# Mutational analysis of a minibinder against an ABM domain-containing protein

The target is an ABM domain-containing protein from Vibrionaceae.

Target sequence: MLSVVAFITPKSEFYAECKQKAEGILTATRGEAGCLRFELYENKAKDQLILVENWVDQAALDEHYSQPYITPIFEFYKTALTQEPQIHKMINVEG

Starting binder sequence: NNVDESNLSMKEKIRLFVEKEGDGVLSELLQEVERKDLSEKILTDFYGKAQGLIKAKRKLKKAKKKGASKKEIKRLERMIEYAEEYLRNLVNQ

Modelled complex:
Amino acid sequence: MLSVVAFITPKSEFYAECKQKAEGILTATRGEAGCLRFELYENKAKDQLILVENWVDQAALDEHYSQPYITPIFEFYKTALTQEPQIHKMINVEG
Amino acid sequence: NNVDESNLSMKEKIRLFVEKEGDGVLSELLQEVERKDLSEKILTDFYGKAQGLIKAKRKLKKAKKKGASKKEIKRLERMIEYAEEYLRNLVNQ
Repeated sequence: MLSVVAFITPKSEFYAECKQKAEGILTATRGEAGCLRFELYENKAKDQLILVENWVDQAALDEHYSQPYITPIFEFYKTALTQEPQIHKMINVEG
Repeated sequence: NNVDESNLSMKEKIRLFVEKEGDGVLSELLQEVERKDLSEKILTDFYGKAQGLIKAKRKLKKAKKKGASKKEIKRLERMIEYAEEYLRNLVNQ
């Protein structure tokens, strides 16, 4: 099992569109057999988007990144974010 | 003409998909999907995961025919088990 948290920090003028694009992939992503959790959050200031994810393994996450509905979002994010997405693979300290 | 699948309720879409695919686990869960008053969000997630389950089962069948490694076969079997559990949990919300 692979646990991931991703931080997406849009430029202010692109926040709404970044959020809408992330919302647009929720159903398709959750339908992937290797997806165990995929939840989108925003912070209270509404200037950062946060994805909390669980995947069966690295191969399942790689398959997700290869999906045709994901590629355009990463292309858009190259110009719409203040920095690259901050993606953290995590290990539960209790195992 | 909007009388095709675009006019069907989510429960009707799920029923048609499950009947077309004939999967034993999905057929069992369909009874609960039709009996219970599940939210549109749950039904939408069920439909998507059911499609993902069938894709994973097709991958497993192809992998076995190609003589894939035991490691790859076990990986696909584990994905199928997780997808089936996910579907059971949606129905039991």

All structures and outcomes described here are predictions from a structural model, plausible but not verified by measurement.

Mutant 1. The starting binder receives T44Q and G48H, both in its third helix, and the result outperforms it in silico. Gly48 only grazes the target's Gly31, whereas His48 rests against the target's Thr27, in the same helix. Gln44, like the threonine it replaces, hardly reaches Thr27. Elsewhere, the binder's Lys49 and Met79 gain contact with the target's Gly31 and Gly34, respectively, while the binder's Arg75 loses its salt bridge to the target's Glu63. Filling the space beside Thr27 is a plausible source of the gain, although this mutant cannot separate the two mutations. It becomes the incumbent, the best design so far and the parent of the next mutant.

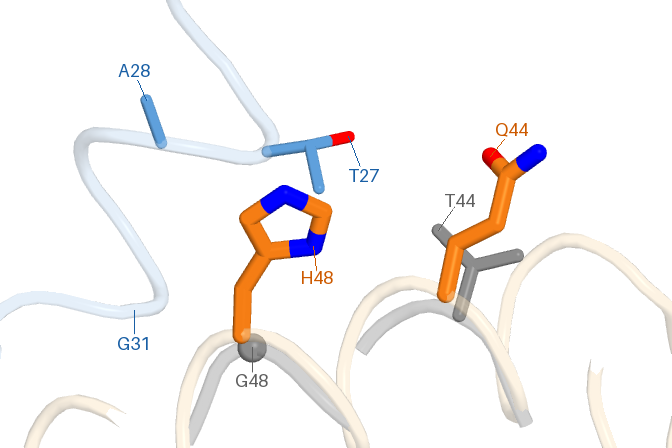
G48H and T44Q near the target's Thr27, Ala28 and Gly31, with old side chains in gray, new ones in orange and target residues in blue. These views use one predicted model apiece and draw its polar contacts as dashes; a bond that most other predictions lack is treated as absent in the text.

Mutant 2. With A83L and Y86K in the fourth helix, the binder is predicted to bind far more weakly than the incumbent. The model can no longer place it on the target with confidence. In the incumbent, Ala83 sits against the target's loop residue Ala33, and Tyr86 lies at the fringe of the target's Arg30, Cys35 and Leu36. Leucine may be too large for the first site, and lysine would trade an aromatic ring for a positive charge near Arg30. Either could be responsible, and neither is kept.

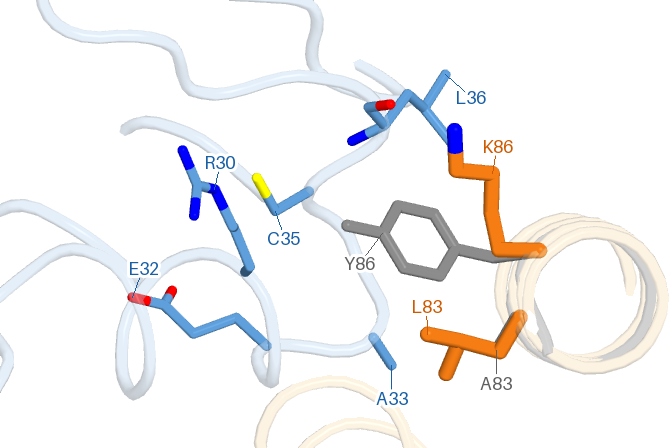
A83L and Y86K, laid onto the incumbent's pose, with the target's Arg30, Glu32, Ala33, Cys35 and Leu36.

Mutant 3. A56I, a single mutation in the third helix, underperforms in silico by a wide margin. The binder's Ala56 makes only glancing contact with the target's Ala33, and with isoleucine in its place no reliable binding pose emerges. A light contact evidently need not mean there is room to spare. The bulky, β-branched side chain may crowd the target's loop or disturb the packing of the binder's own helices. Ala56 stays.

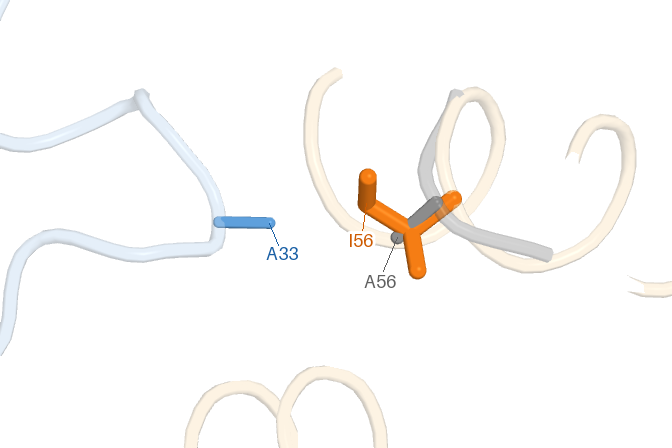
A56I beside the target's Ala33.

Mutant 4. R75K and Y82W are introduced together in the fourth helix, and predicted binding becomes much weaker. In the incumbent, Arg75 lies against the target's Asp57 and forms a salt bridge with it, while Tyr82 covers the target's Leu36 and Val56. The mutant has no dependable pose from which to read new contacts. Both mutations are conservative in kind, but lysine lacks the reach and the flat, multidentate guanidinium group of arginine, and tryptophan needs more room than tyrosine. The loss cannot be assigned to either alone, and both are discarded.

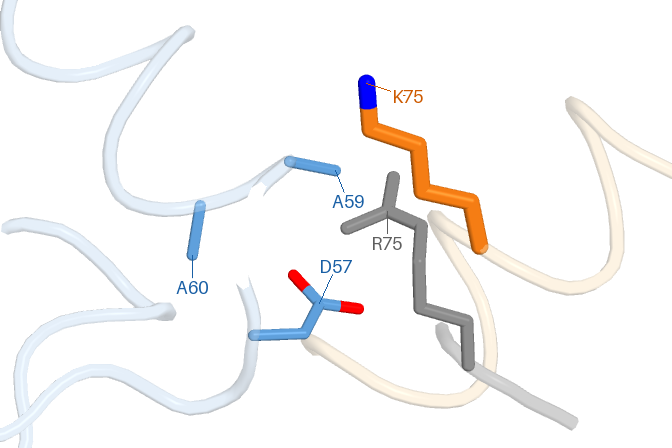
R75K with the target's Asp57, Ala59 and Ala60.

Mutant 5. The pair K59H, in the third helix, and R75I, in the fourth, greatly underperforms the incumbent in silico. The original residues both form salt bridges with the target, Lys59 with Glu63 and Arg75 with Asp57. Histidine is shorter than lysine and mostly neutral at physiological pH, and isoleucine carries no charge. The model finds no convincing placement for this binder, presumably because it has lost charge complementarity with an acidic part of the target. The incumbent is unchanged.

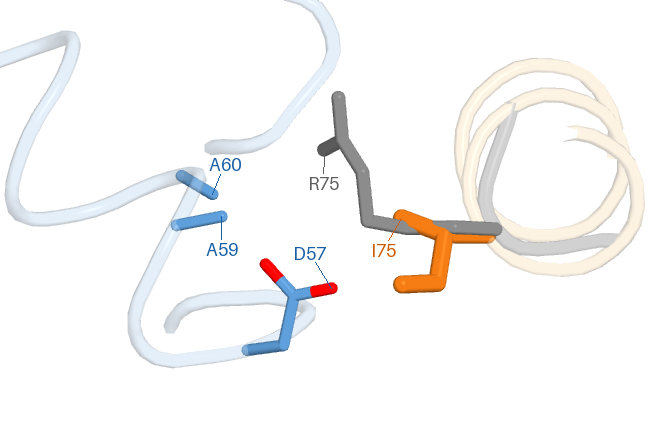
R75I, superimposed on the incumbent's pose, with the target's Asp57, Ala59 and Ala60.

Mutant 6. H48G restores the starting residue at position 48 while leaving Gln44 in place, and it is predicted to bind more weakly. The contact with the target's Thr27 gives way to a faint one with Gly31. The contacts of the binder's Lys49 with the target's Gly31, and of its Met79 with Gly34, also disappear. These are the ones gained in mutant 1, so this reversion ties them to position 48 and suggests that a side chain here helps seat the neighbouring interface. His48 is retained.

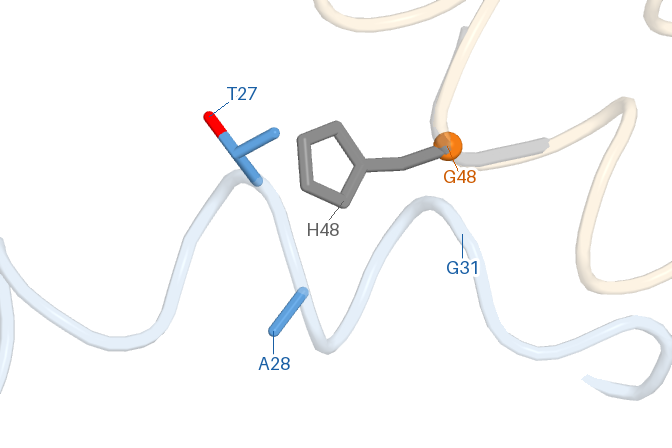
H48G near the target's Thr27, Ala28 and Gly31.

Mutant 7. Alanine is placed at the same position by H48A, and this mutant outperforms the incumbent in silico. Its methyl group maintains contact with the target's Thr27, so the imidazole ring is not needed for that purpose. In addition, the binder's Asp45, about one helical turn away, forms a salt bridge with the target's Arg30. Alanine probably supplies enough surface to meet Thr27 without the bulk of histidine, and it favors a helix much more than glycine does. This mutant becomes the incumbent.

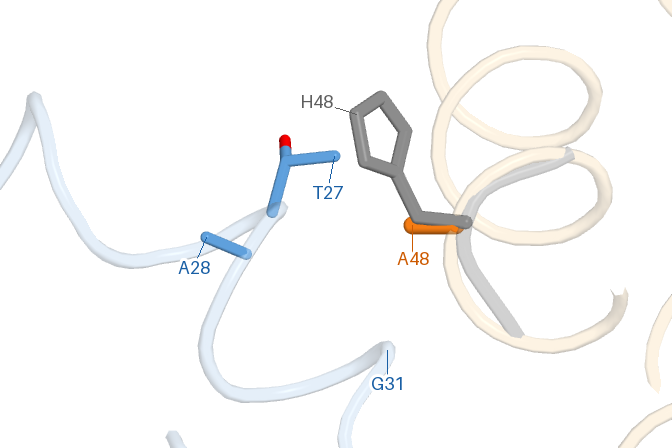
H48A near the target's Thr27, Ala28 and Gly31.

Mutant 8. When A48E in the third helix is combined with Y86W in the fourth, the binder is predicted to bind more weakly. Glu48 still touches the target's Thr27. Trp86 lies against the target's Leu36 and hydrogen-bonds to its backbone, a closer engagement than Tyr86 makes in the incumbent. The contacts therefore do not explain the loss. Possible costs are the partial desolvation of a carboxylate at position 48 and the need to accommodate a larger ring at position 86. Neither mutation is carried forward.

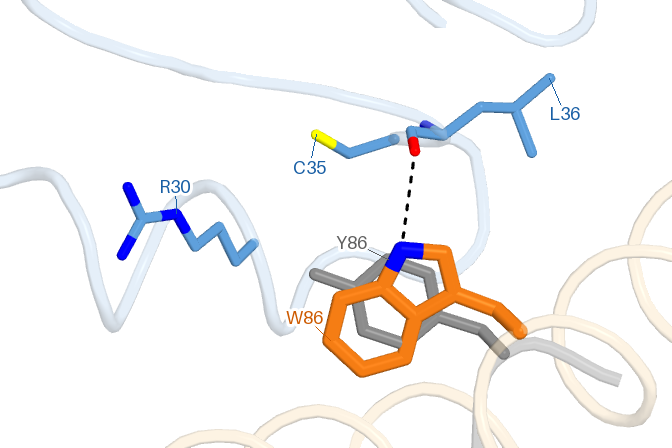
Y86W with the target's Arg30, Cys35 and Leu36.

Mutant 9. D45E and Y82L, in the third and fourth helices respectively, yield a design that is predicted to bind more tightly. Glu45 lies against the target's Arg30, although the salt bridge made by Asp45 is no longer seen. Leu82 keeps the contact with the target's strand residue Leu36 but gives up the one Tyr82 made with Val56. The gain is thus not a matter of added contacts. Leucine may fit the hydrophobic side chain of Leu36 more comfortably, and glutamate suits a helix better than aspartate, but their contributions are not separated. Both pass into the new incumbent.

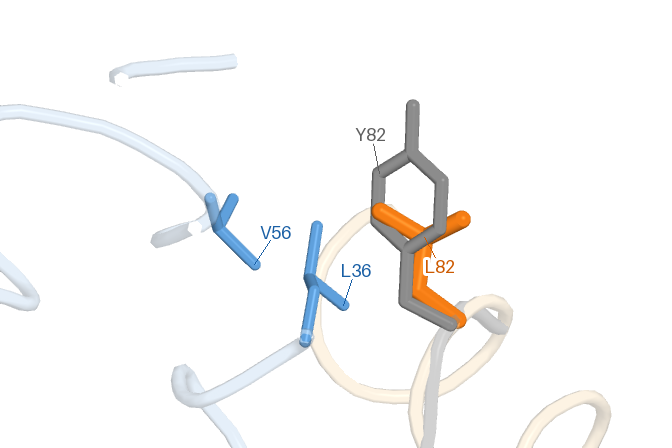
Y82L with the target's Leu36 and Val56.

Mutant 10. A48G, made on this new background, underperforms in silico. As in mutant 6, glycine loses the contact with the target's Thr27 and only brushes Gly31. The difference is a single methyl group, which probably matters both for filling the gap between the binder and target helices and for keeping the binder's helix ordered. The incumbent keeps Ala48.

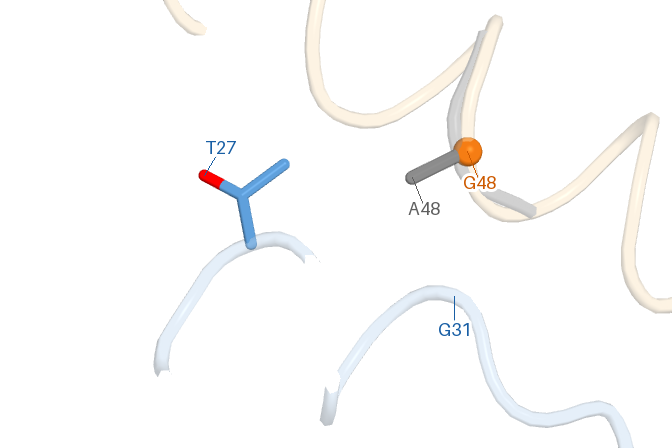
A48G beside the target's Thr27 and Gly31.

Mutant 11. With K49H in the third helix, predicted binding weakens sharply. Lys49 hydrogen-bonds to the backbone of the target's Arg30, Glu32 and Cys35 and lies across Gly31, where a helix gives way to a loop. His49 keeps the bonds to Arg30 and Cys35 and presses against those residues and Leu36, but it loses Glu32 and Gly31, and the whole binder shifts. In the new pose the binder's Ala48 meets the target's Arg30 and its Lys55 bonds to the backbone of Gly31. However, its Ala83 leaves the target's Ala33, and its Glu45 approaches the like charge of the target's Glu39. A rigid ring apparently cannot imitate a flexible ammonium group that donates hydrogen bonds in several directions. Lys49 is retained.

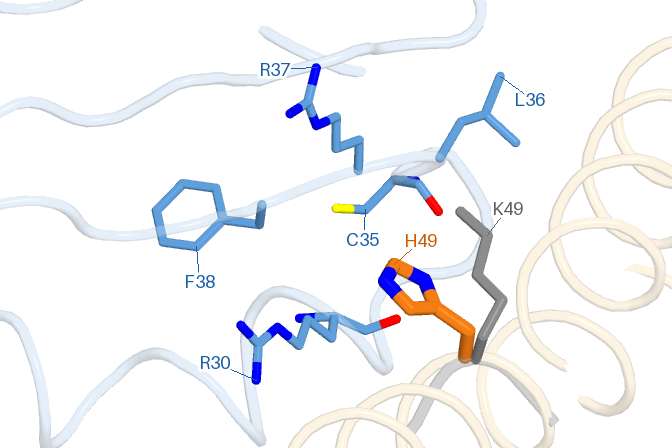
K49H with the target's Arg30, Cys35, Leu36, Arg37 and Phe38, the incumbent being laid onto the mutant's pose.

Mutant 12. S39D, in a binder loop, and K41E, in the third helix, together perform about as well as the incumbent in silico. Position 39 has no persistent contact with the target as either serine or aspartate. Lys41 sits near the like charge of the target's Arg30, and glutamate removes that apparent repulsion without forming a stable interaction of its own. The repulsion therefore seems to cost little, perhaps because solvent screens it at the edge of the interface. The mutations are not adopted.

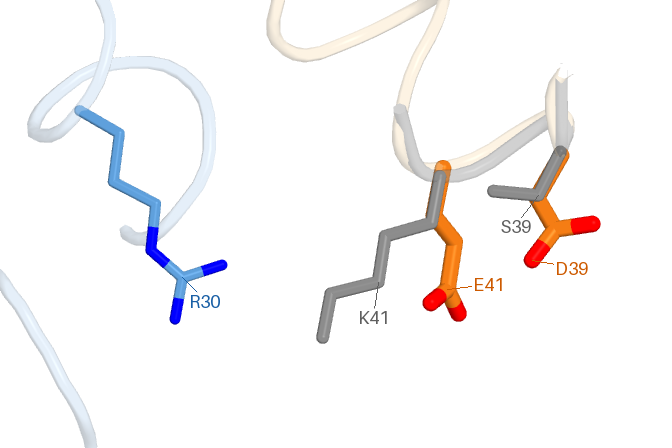
K41E and S39D, shown with the target's Arg30.

Mutant 13. The third helix receives E45K and L53F, and the mutant underperforms severely in silico. Lys45 still lies against the target's Arg30, but now sets one positive charge beside another. Phe53 loses even the slight contact that Leu53 has with the target's Ala33. The binder's Lys41 moves away from Arg30, and its Lys49 and Met79 lose their contacts with the target's Gly31 and Gly34. Repulsion may matter more at position 45 than at 41 because the side chains actually touch, though the larger phenylalanine could also unseat the helix. Both mutations are dropped.

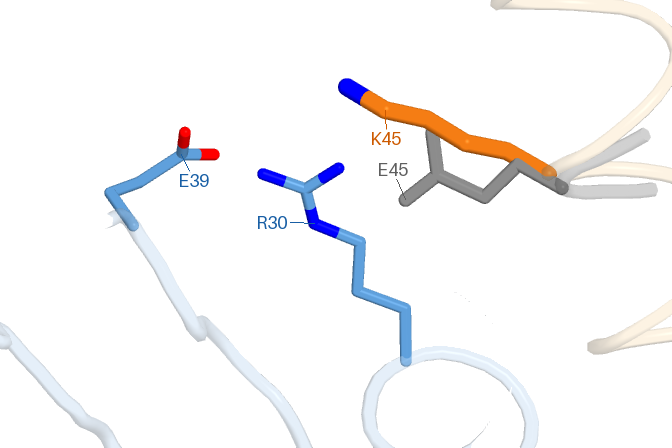
E45K with the target's Arg30 and Glu39.

Mutant 14. K49A on its own is predicted to bind far more weakly than the incumbent. Alanine can neither reach nor hydrogen-bond to the backbone of the target's Arg30, Glu32 and Cys35, and the model no longer settles on a trustworthy complex. Because nothing else is mutated, the result points to the Lys49 side chain as an anchor of the interface, and the lysine stays.

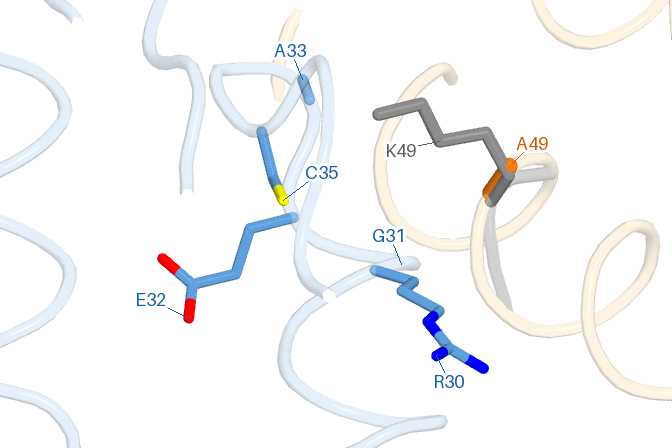
K49A, overlaid on the incumbent's pose, with the target's Arg30, Gly31, Glu32, Ala33 and Cys35.

Mutant 15. Introducing E45D and L82D produces a large drop in predicted binding. Asp45 regains its salt bridge with the target's Arg30, and Asp82 remains in contact with the target's Leu36, so the contacts alone look harmless. Their chemistry is more informative, since position 82 now holds a carboxylate against a hydrophobic side chain that cannot compensate for lost hydration. Aspartate at position 45 was tolerated in earlier incumbents, which makes L82D the likelier cause, although it is not tested alone. The incumbent stands.

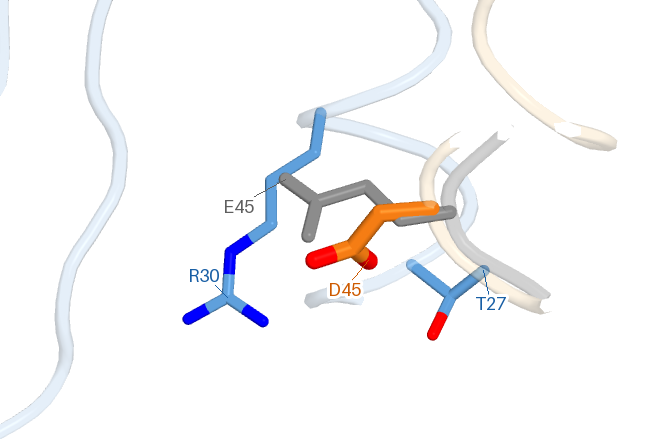
E45D with the target's Thr27 and Arg30.

Mutant 16. Asparagine replaces lysine in K49N, and the binder falls far short of the incumbent in silico. The model gives it no credible position on the target. Asparagine can donate hydrogen bonds, but it is short and neutral, and it probably cannot reach the backbone of the target's Arg30, Glu32 and Cys35 as lysine does. Together with the histidine and alanine mutants, this suggests that the site needs length and positive charge as well as a donor. Lys49 remains.

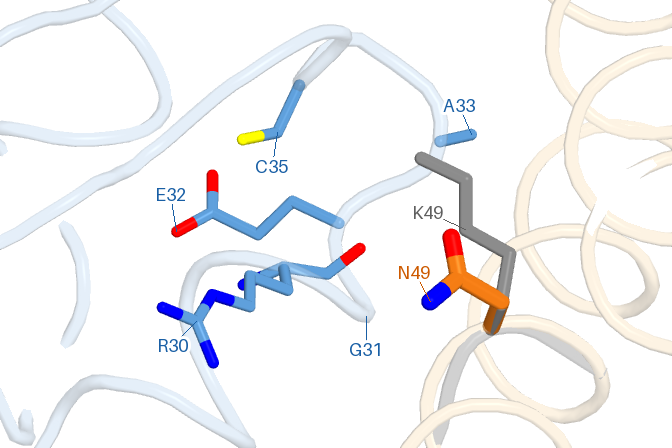
K49N, placed on the incumbent's pose, with the target's Arg30, Gly31, Glu32, Ala33 and Cys35.

Mutant 17. R75I, this time without K59H, is predicted to bind much more weakly. Arg75 both lies along the target's Asp57 and pairs with its charge, whereas Ile75 forms no salt bridge and scarcely reaches it. This acidic site appears to require a long, basic partner. R75I may thus account for much of the loss in mutant 5, leaving the importance of Lys59 unresolved. The mutation is not kept.

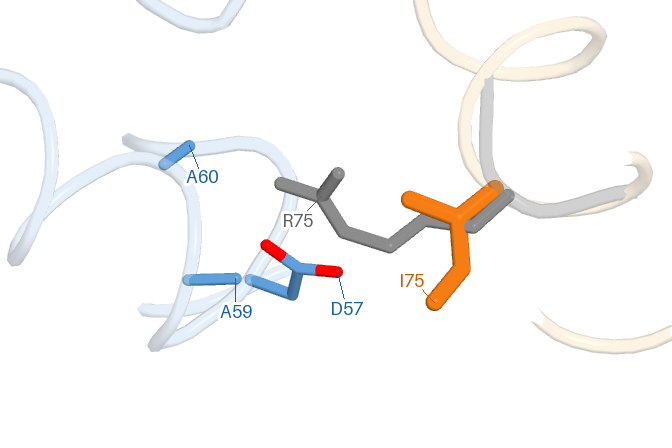
R75I with the target's Asp57, Ala59 and Ala60.

The best design overall is mutant 9, which differs from the starting binder by T44Q, D45E, G48A and Y82L. It far outperforms the starting binder in silico, and its interface is modelled with confidence.

Final binder sequence: NNVDESNLSMKEKIRLFVEKEGDGVLSELLQEVERKDLSEKILQEFYAKAQGLIKAKRKLKKAKKKGASKKEIKRLERMIELAEEYLRNLVNQ

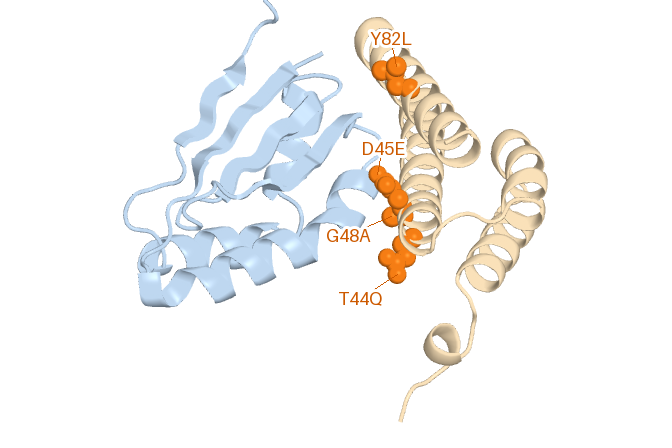
The final complex, with the target in pale blue, the binder in pale orange and the side chains that differ from the start as orange spheres.

The predictions favor a binder that holds this target through two basic residues. Lys49 bonds to the backbone of the target's Arg30, Glu32 and Cys35, and none of histidine, alanine and asparagine can stand in for it. Arg75 pairs with the target's Asp57 and is best left as arginine. The binder's Lys59 adds a salt bridge to the target's Glu63, though its individual worth is untested.

Around these anchors, the predictions favor closely fitting, mostly nonpolar side chains. Against the target's Thr27, position 48 prefers alanine to histidine, and either to glycine. The target's Ala33 and Gly34 are covered by the binder's Met79, with Ala83 also meeting Ala33 and a small residue preferred nearby at position 56. The target's Leu36 is met by the binder's Leu82 and Tyr86, and its Arg30 by the binder's Glu45, without a salt bridge being required. The peripheral positions 39 and 41 appear tolerant.

The changes to avoid are loss of either anchor, glycine at position 48 and added bulk at position 56. On the less certain evidence of paired mutations, the predictions also disfavor a positive charge at position 45, an acidic residue at 48 or 82, lysine at 86, and larger side chains at 53, 82, 83 and 86.